The target is a putative Zn-dependent protease (DUF2268) from Pseudomonadota.

Target sequence: MDAWTLHWLEASGSLAELRSDLIGEFDAAYKTVSRLIPPPRLDVLIQRLPGETIPEMGLLGRAYRSTIFSMTLDPDNPNLLPSLRTGTLHRQIVHEVHHCLRIAGPGYGWTLGEALVSEGLAGQFVRHLLGKRPRALGERRYPRRSSSFPGRPEDP

Starting binder sequence: SLSKEEKKELAEFLNDGAFFAGIDVEFEEDDSDVLEEIFQIMIEYENGEISAKEFAKRIDEELEKFIESQ

Predicted structure:
């Protein structure tokens, strides 16, 4: 993740036991953002502050300006490990990156529609939902080439 | 058309996407009109009937209409 510098603020407590998992989640979030836009240059402040987190997650993100956000963690909170394992931290990182982009100015970031299409989530969801149904006559699930649209030719 | 359970799943999916995009909106399973419209757009995209750009535009238009109706 070339555009992000992770700063480990450990004066109030070590994160050494979680560091490998945290780097993995930040790298995964970096790849997610890269599919949407060229990642912005960011300083990320990672710290352990017990009691300074959202209790249901064991973590708290905060964007300070367009170039800096923090991720505060509480390893004593039983919800932190689930947050690392179920993708909650990943989603919180991407959320804070978007917040930094909105602080940078109007029109920076991505929309709901752009998020759904650029990660393949819309297609995955359709296949998931329809895959739970009995097979129906007339159901169409095959992809179309992006160069062809019903009733519209592709044109330079 | 979507069943009640499918509308609940779609609403949860869209709320996750809205959080991902930093948008302060919440879909509920009884928001049938917007959920049916969005799902139709998703079907058209999965079938290759519209481009990624057209998909995003139409989703964002439905979101705007929904927000204005609240």
């Amino acid at each position: 993740m070339d555009a992000w510098t992770l700063h480990w603020l450990e004066a109030s407590g070590s994160l050494a036991e979680l560091r490998s998992d945290l780097i993995g989640e930040f790298d995964a979030a970096y790849k997610t953002v890269s599919r949407l836009i060229p990642p912005p240059r960011l300083d990320v402040l990672i710290q352990r502050l017990p009691g300074e987190t959202i209790p249901e997650m064991g973590l708290l993100g905060r964007a300070y300006r367009s170039t800096i956000f923090s991720m505060t963690l509480d390893p004593d909170n039983p919800n932190l490990l689930p947050s690392l394992r179920t993708g909650t931290l990943h989603r919180q990182i991407v959320h804070e990156v978007h917040h930094c982009l909105r602080i940078a100015g109007p029109g920076y970031g991505w929309t709901l529609g752009e998020a759904l299409v650029s990660e393949g989530l819309a297609g995955q969801f359709v296949r998931h939902l329809l895959g739970k149904r009995p097979r129906a006559l007339g159901e169409r699930r095959y992809p179309r080439r992006s160069s062809s649209f019903p009733g519209r030719p592709e044109d330079p | 058309s979507l069943s009640k359970e499918e509308k609940k799943e779609l609403a949860e999916f869209l709320n996750d996407g809205a959080f991902f995009a930093g948008i302060d909106v919440e879909f509920e399973e009884d928001d049938s009109d917007v959920l049916e419209e969005i799902f139709q757009i998703m079907i058209e995209y999965e079938n290759g009937e519209i481009s990624a750009k057209e998909f995003a535009k139409r989703i964002d238009e439905e979101l705007e209409k929904f927000i204005e109706s609240q």

All structures and outcomes here were computed, with each predicted complex judged at its interface, and none was measured.

## Variant 1: L2->M and D16->L

Together, L2->M and D16->L likely made a far looser binder than the parent, here the starting design. Binder L2, in the N-terminal loop, had only grazed target L129 and R133, whereas D16 in helix 1 had formed a salt bridge with target R91. The variant could not be placed reliably on the target. Losing the charge pair was a plausible cause, though the swaps were not separated.

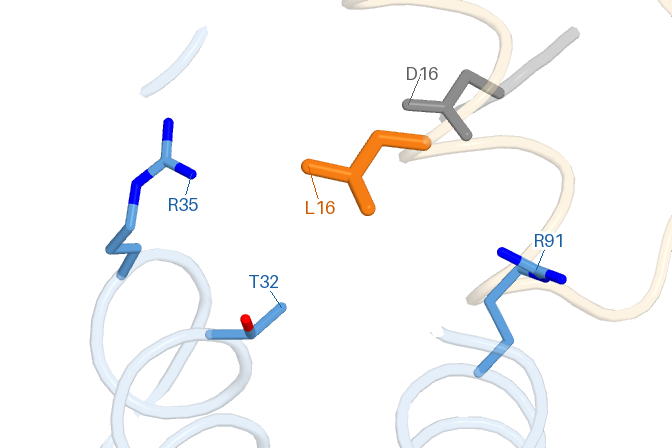
D16->L near target T32, R35 and R91, with the old side chain gray, the new one orange and target residues blue. The close-ups each come from a single predicted structure, whose polar contacts are dashed; the text counts only contacts that most of the models share.

## Variant 2: F13->I and A18->F

If tested, F13->I with A18->F was expected to come out behind the parent. In binder helix 1, F13 had rested against target L116, L121 and F125, while A18 had just brushed target L112. No dependable binding geometry emerged. Branched isoleucine may have fitted the hydrophobic patch poorly, or the new ring may have crowded position 18.

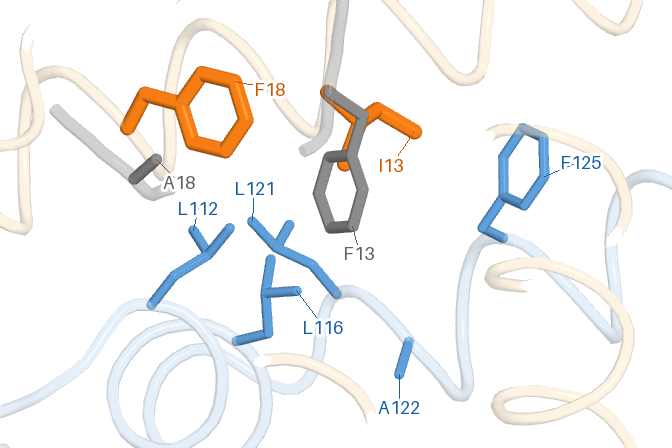
F13->I and A18->F with target L112, L116, L121 and F125.

## Variant 3: A18->E

The A18->E variant was predicted to bind far less tightly than the parent, and its position on the target was uncertain. The faint contact between binder A18 and target L112 could hardly explain so large an effect. One inference was that this spot had little room for a larger side chain, particularly a charged one beside a leucine.

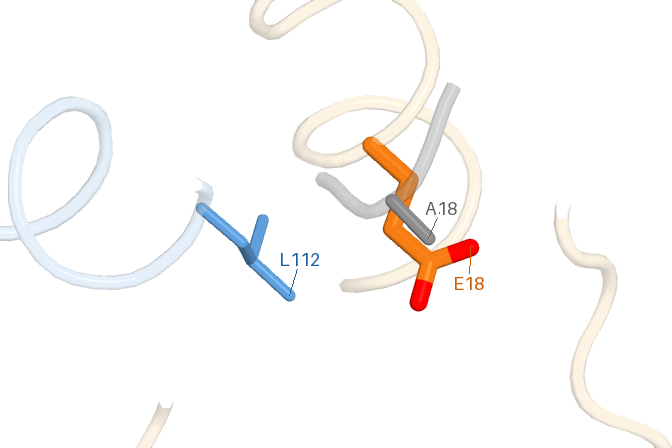
A18->E beside target L112.

## Variant 4: F20->Y

F20->Y likely left the binder neither tighter nor looser, so the parent stayed. Binder F20, late in helix 1, had touched target T32 and V94 and made a backbone hydrogen bond to W110. Tyrosine lost T32, kept the others, met target R91 and F149, and hydrogen-bonded to H90 and the P150 backbone. The new bonds may only have repaid the cost of taking a hydroxyl out of water.

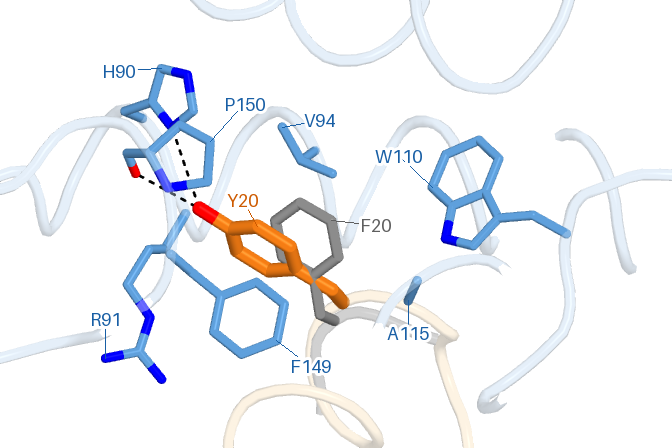
F20->Y among target H90, R91, V94, W110, F149 and P150.

## Variant 5: E9->W and G48->R

In a test, E9->W with G48->R was expected to fall far behind the parent. Binder E9 in helix 1 had lain against target F125 and L129, with a hydrogen bond to H128 and a salt bridge to K132. Binder G48, in the loop after helix 2, had scarcely reached target P150. The complex could not be modelled with confidence. Tryptophan removed a well-partnered charge, but replacing a flexible loop glycine could also have hurt.

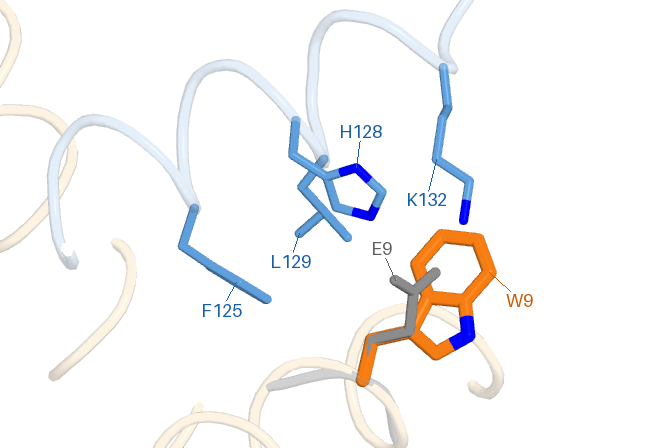
E9->W laid onto the parent's pose, near target F125, H128, L129 and K132.

## Variant 6: E6->D and M42->L

The complex carrying E6->D and M42->L was modelled as less tight than the parent's. In binder helix 1, the shorter D6 still touched target L129 but traded its salt bridge from R133 to K132. In helix 2, L42 met target A122, F125 and V126 just as methionine had, and binder Y45 gained contact with A122. The changed charge pairing or leucine's different shape could have been responsible.

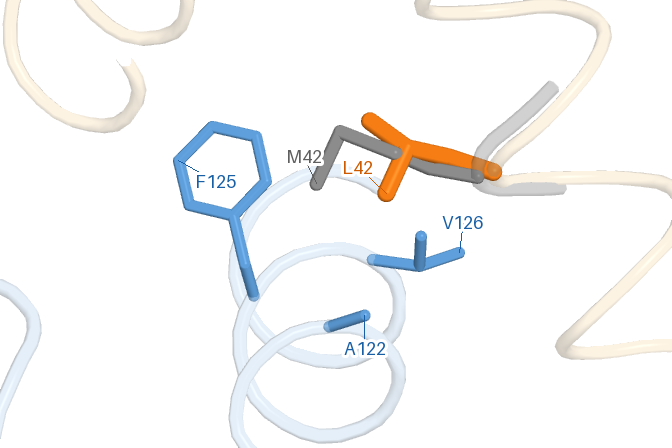
M42->L against target A122, F125 and V126.

## Variant 7: E6->D and E46->A

E6->D with E46->A likely loosened binding relative to the parent. Binder D6 stayed against target L129 but had no salt bridge. In helix 2, A46 kept target V126 but lost glutamate's contact and salt bridge with R127, while binder Y45 again reached target A122. Both swaps gave up a pairing with arginine, so neither could be blamed alone.

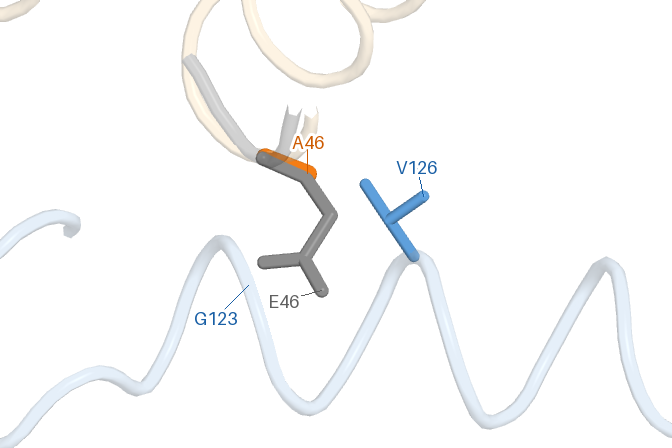
E46->A near target G123 and V126, with the old binder laid onto the new pose.

## Variant 8: F20->M

If tested, F20->M was expected to come out ahead of the parent. Binder M20 retained target V94 and the backbone hydrogen bond to W110, and touched R91 instead of T32. A flexible, unbranched chain perhaps settled into this site better than either aromatic ring. This variant became the parent.

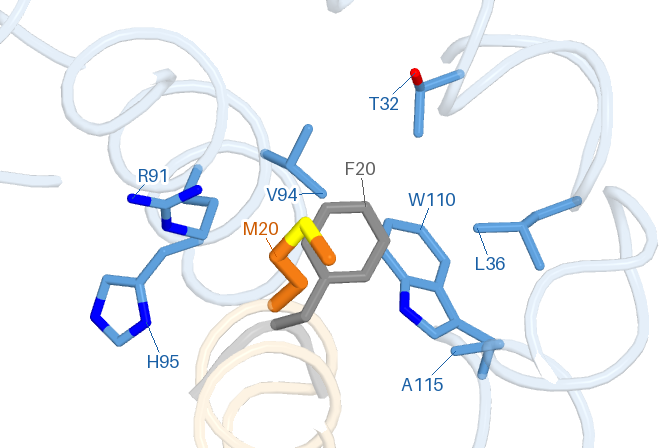
F20->M among target T32, R91, V94, H95 and W110.

## Variant 9: F19->Y and E46->A

The variant with F19->Y and E46->A was predicted to bind less tightly than the parent. Binder F19 in helix 1 had leaned on target R91, Q92 and H95, with a backbone hydrogen bond to H95. Tyrosine added a hydrogen bond to Q92 but left R91. Binder A46 held only target V126, losing Y142 and the R127 salt bridge. The new bond apparently did not offset these losses, and the swaps were dropped.

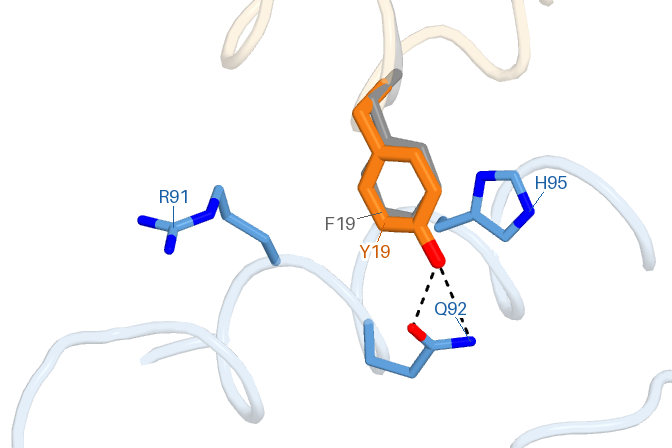
F19->Y beside target R91, Q92 and H95.

## Variant 10: F13->M

F13->M likely made a tighter binder than the parent. Binder M13 kept target L121 and F125 but no longer touched L116. Elsewhere, binder A21, F39 and V59's predecessor I59 gained target T111, F125 and L116 respectively, while binder E9, F39 and Y45 lost target L129, L130 and V117. Pliable methionine may have let the helices reseat in a way that a rigid ring or branched isoleucine would not. The new parent carried both M13 and M20.

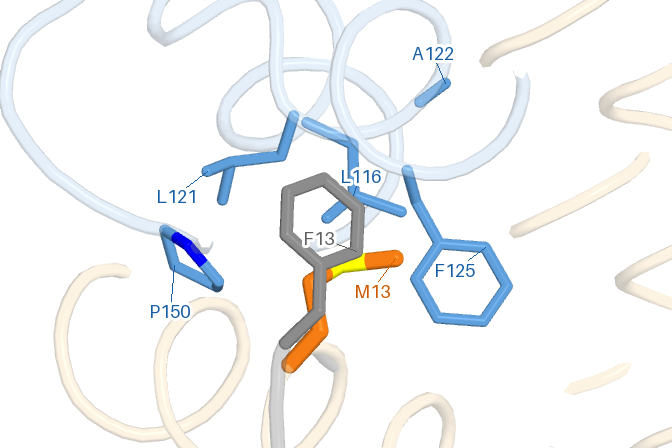
F13->M near target L116, L121, A122 and F125.

## Variant 11: L10->V

Put to a test, L10->V was expected to trail the parent by a wide margin. Binder L10 in helix 1 had pressed against target F125, and with valine no reliable arrangement was found. Valine is shorter and less favorable in a helix, so it may have fallen short of the ring or unsettled the helix.

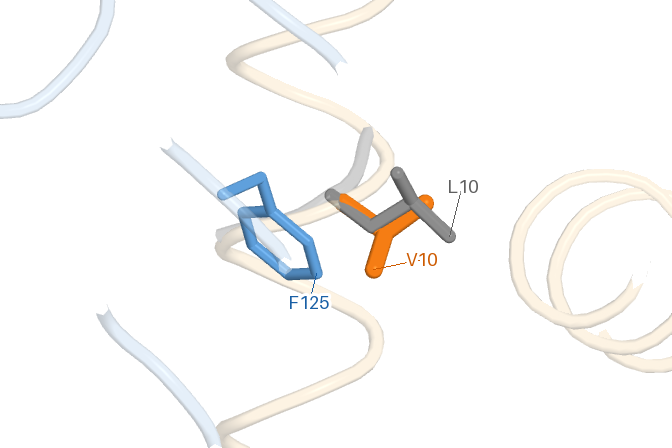
L10->V laid onto the parent's pose, beside target F125.

## Variant 12: D16->S

The D16->S complex was computed to be far less tight than the parent's, and its geometry was uncertain. Serine could not replace the salt bridge from binder D16 to target R91. Hydrophobic leucine here had accompanied a similar loss, and now a small polar residue fared badly on its own, suggesting that the negative charge mattered.

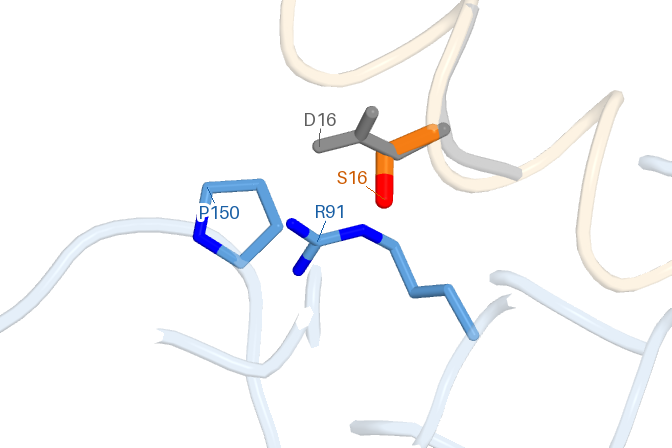
D16->S laid onto the parent's pose, near target R91 and P150.

## Variant 13: M20->L

M20->L likely made a looser binder than the parent, in which binder M20 also reached target E119. Leucine kept target R91, V94 and the backbone bond to W110, but missed E119. Binder L14 also lost target L116, and binder D16 lost its contact and salt bridge with R91. The shorter, branched side chain may have shifted helix 1, so being hydrophobic seemed insufficient here.

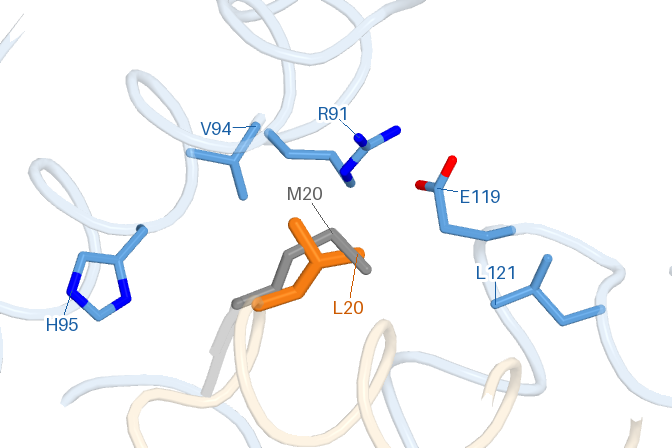
M20->L among target R91, V94, H95, E119 and L121.

## Variant 14: S1->P and I59->K

If tested, S1->P with I59->K was expected to finish far behind the parent. Binder S1 had made a backbone hydrogen bond to target R133, and I59 in helix 3 had covered target L112, G113 and L116. The variant had no trustworthy placement. A charge on that nonpolar patch seemed the likelier problem, although proline may have disturbed the terminal bond.

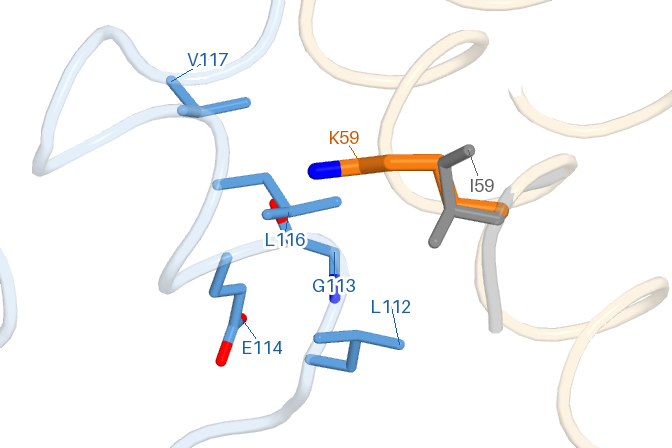
I59->K laid onto the parent's pose, near target L112, G113 and L116.

## Variant 15: I23->V and I59->V

The complex with I23->V and I59->V was predicted to be tighter than the parent's. Binder residue 23, in the loop after helix 1, lost its steady contact with target L112. Binder V59 kept target L112 and G113 but let go of L116. These losses did not explain the gain, though smaller nonpolar side chains may have eased crowding around L112. Neither swap was isolated, and both passed into the new parent.

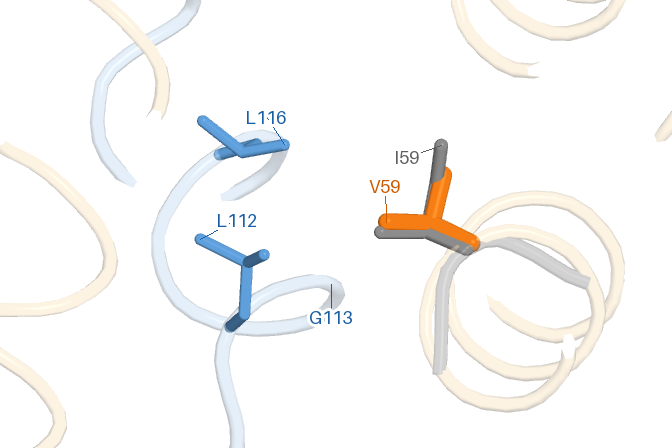
I59->V near target L112, G113 and L116.

## Variant 16: E46->A

E46->A alone likely made the binder neither tighter nor looser, and was not kept. In this parent, binder E46 touched only target V126 and no longer paired with R127. Alanine preserved V126 and added Y142. With no salt bridge left to lose, the swap may have cost less than it would have in earlier parents.

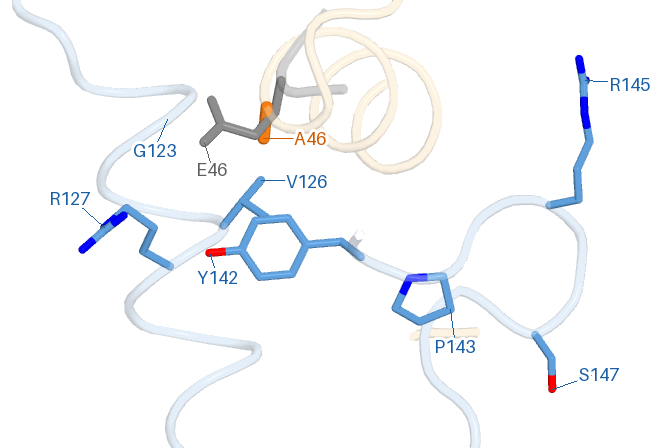
E46->A near target V126, R127 and Y142.

## Variant 17: I43->Q and E46->A

In a test, I43->Q with E46->A was expected to come out behind the parent. Binder residue 43 in helix 2 only skimmed target V126 before and after. Binder A46 still met V126, and Y45 gained target A122. Since E46->A alone had been neutral, suspicion fell on the glutamine, though the contacts showed no cause.

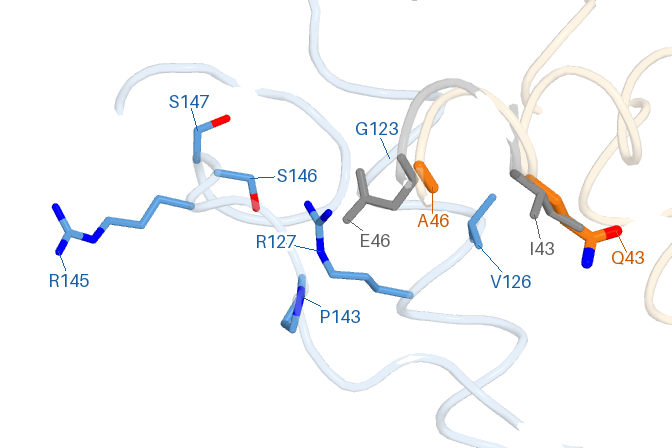
I43->Q and E46->A near target G123, V126 and R127.

## Variant 18: I43->Q

The I43->Q variant was predicted to bind far less tightly than the parent. Its marginal contact with target V126 was unchanged, so the contacts explained neither the drop nor why it was milder alongside A46. Isoleucine may have supported the binder's own fold in a way that polar glutamine could not.

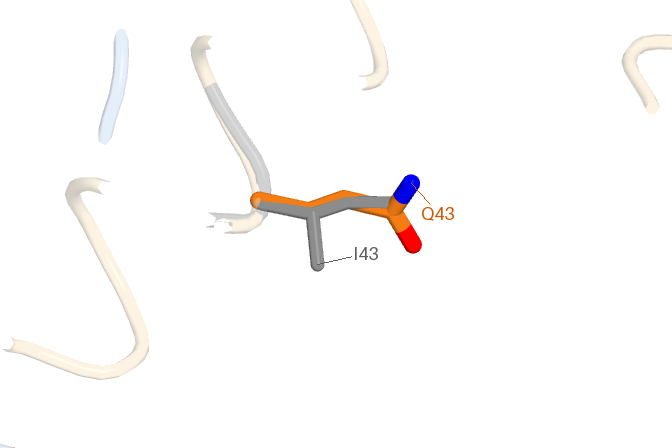
I43->Q with the old binder laid onto the new pose and no target residue close enough to draw.

## What the target wants from a binder

The best design was variant 15, carrying F13->M, F20->M, I23->V and I59->V. It had a confidently modelled interface and was predicted to bind far more tightly than the starting design.

Final binder sequence: SLSKEEKKELAEMLNDGAFMAGVDVEFEEDDSDVLEEIFQIMIEYENGEISAKEFAKRVDEELEKFIESQ

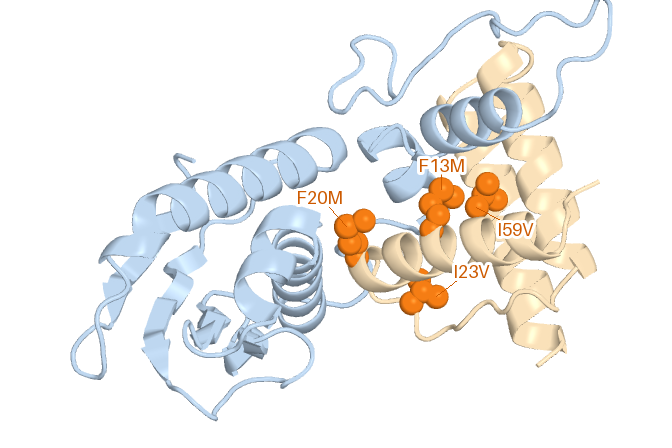
The whole final complex, with the target pale blue, the binder pale orange and the side chains that differ from the start as orange spheres.

The predictions favored nonpolar side chains over the target's helical surface from L112 to L129. Binder L10, M13, F39 and M42 surrounded target F125, with M13 also touching L116 again in the final model. Binder L14 and F55 met target L116, and binder F27, V59 and L63 gathered at target L112. Shape mattered: methionine was preferred to phenylalanine at binder positions 13 and 20, leucine to valine at 10, and valine to isoleucine at 23 and 59 when changed together.

Around that core, the models favored acidic binder residues facing basic target residues. The clearest case was D16 with target R91, while the evidence for E6 with R133 and E9 with K132 came only from paired swaps. Binder D60 hydrogen-bonded to target T111 and G113 but was never varied. The binder backbone from F19 to G22 bonded to target H95, W110, H98 and R102, and binder position 46 tolerated alanine in the last parent.

The predictions argued against removing the charge at binder position 16, shortening L10, putting leucine at 20, or placing glutamate at 18 or glutamine at 43, even though those last two positions hardly touched the target. Less directly, they warned against lysine at 59. Extra hydrogen bonds from tyrosine brought no predicted advantage in the variants that had them.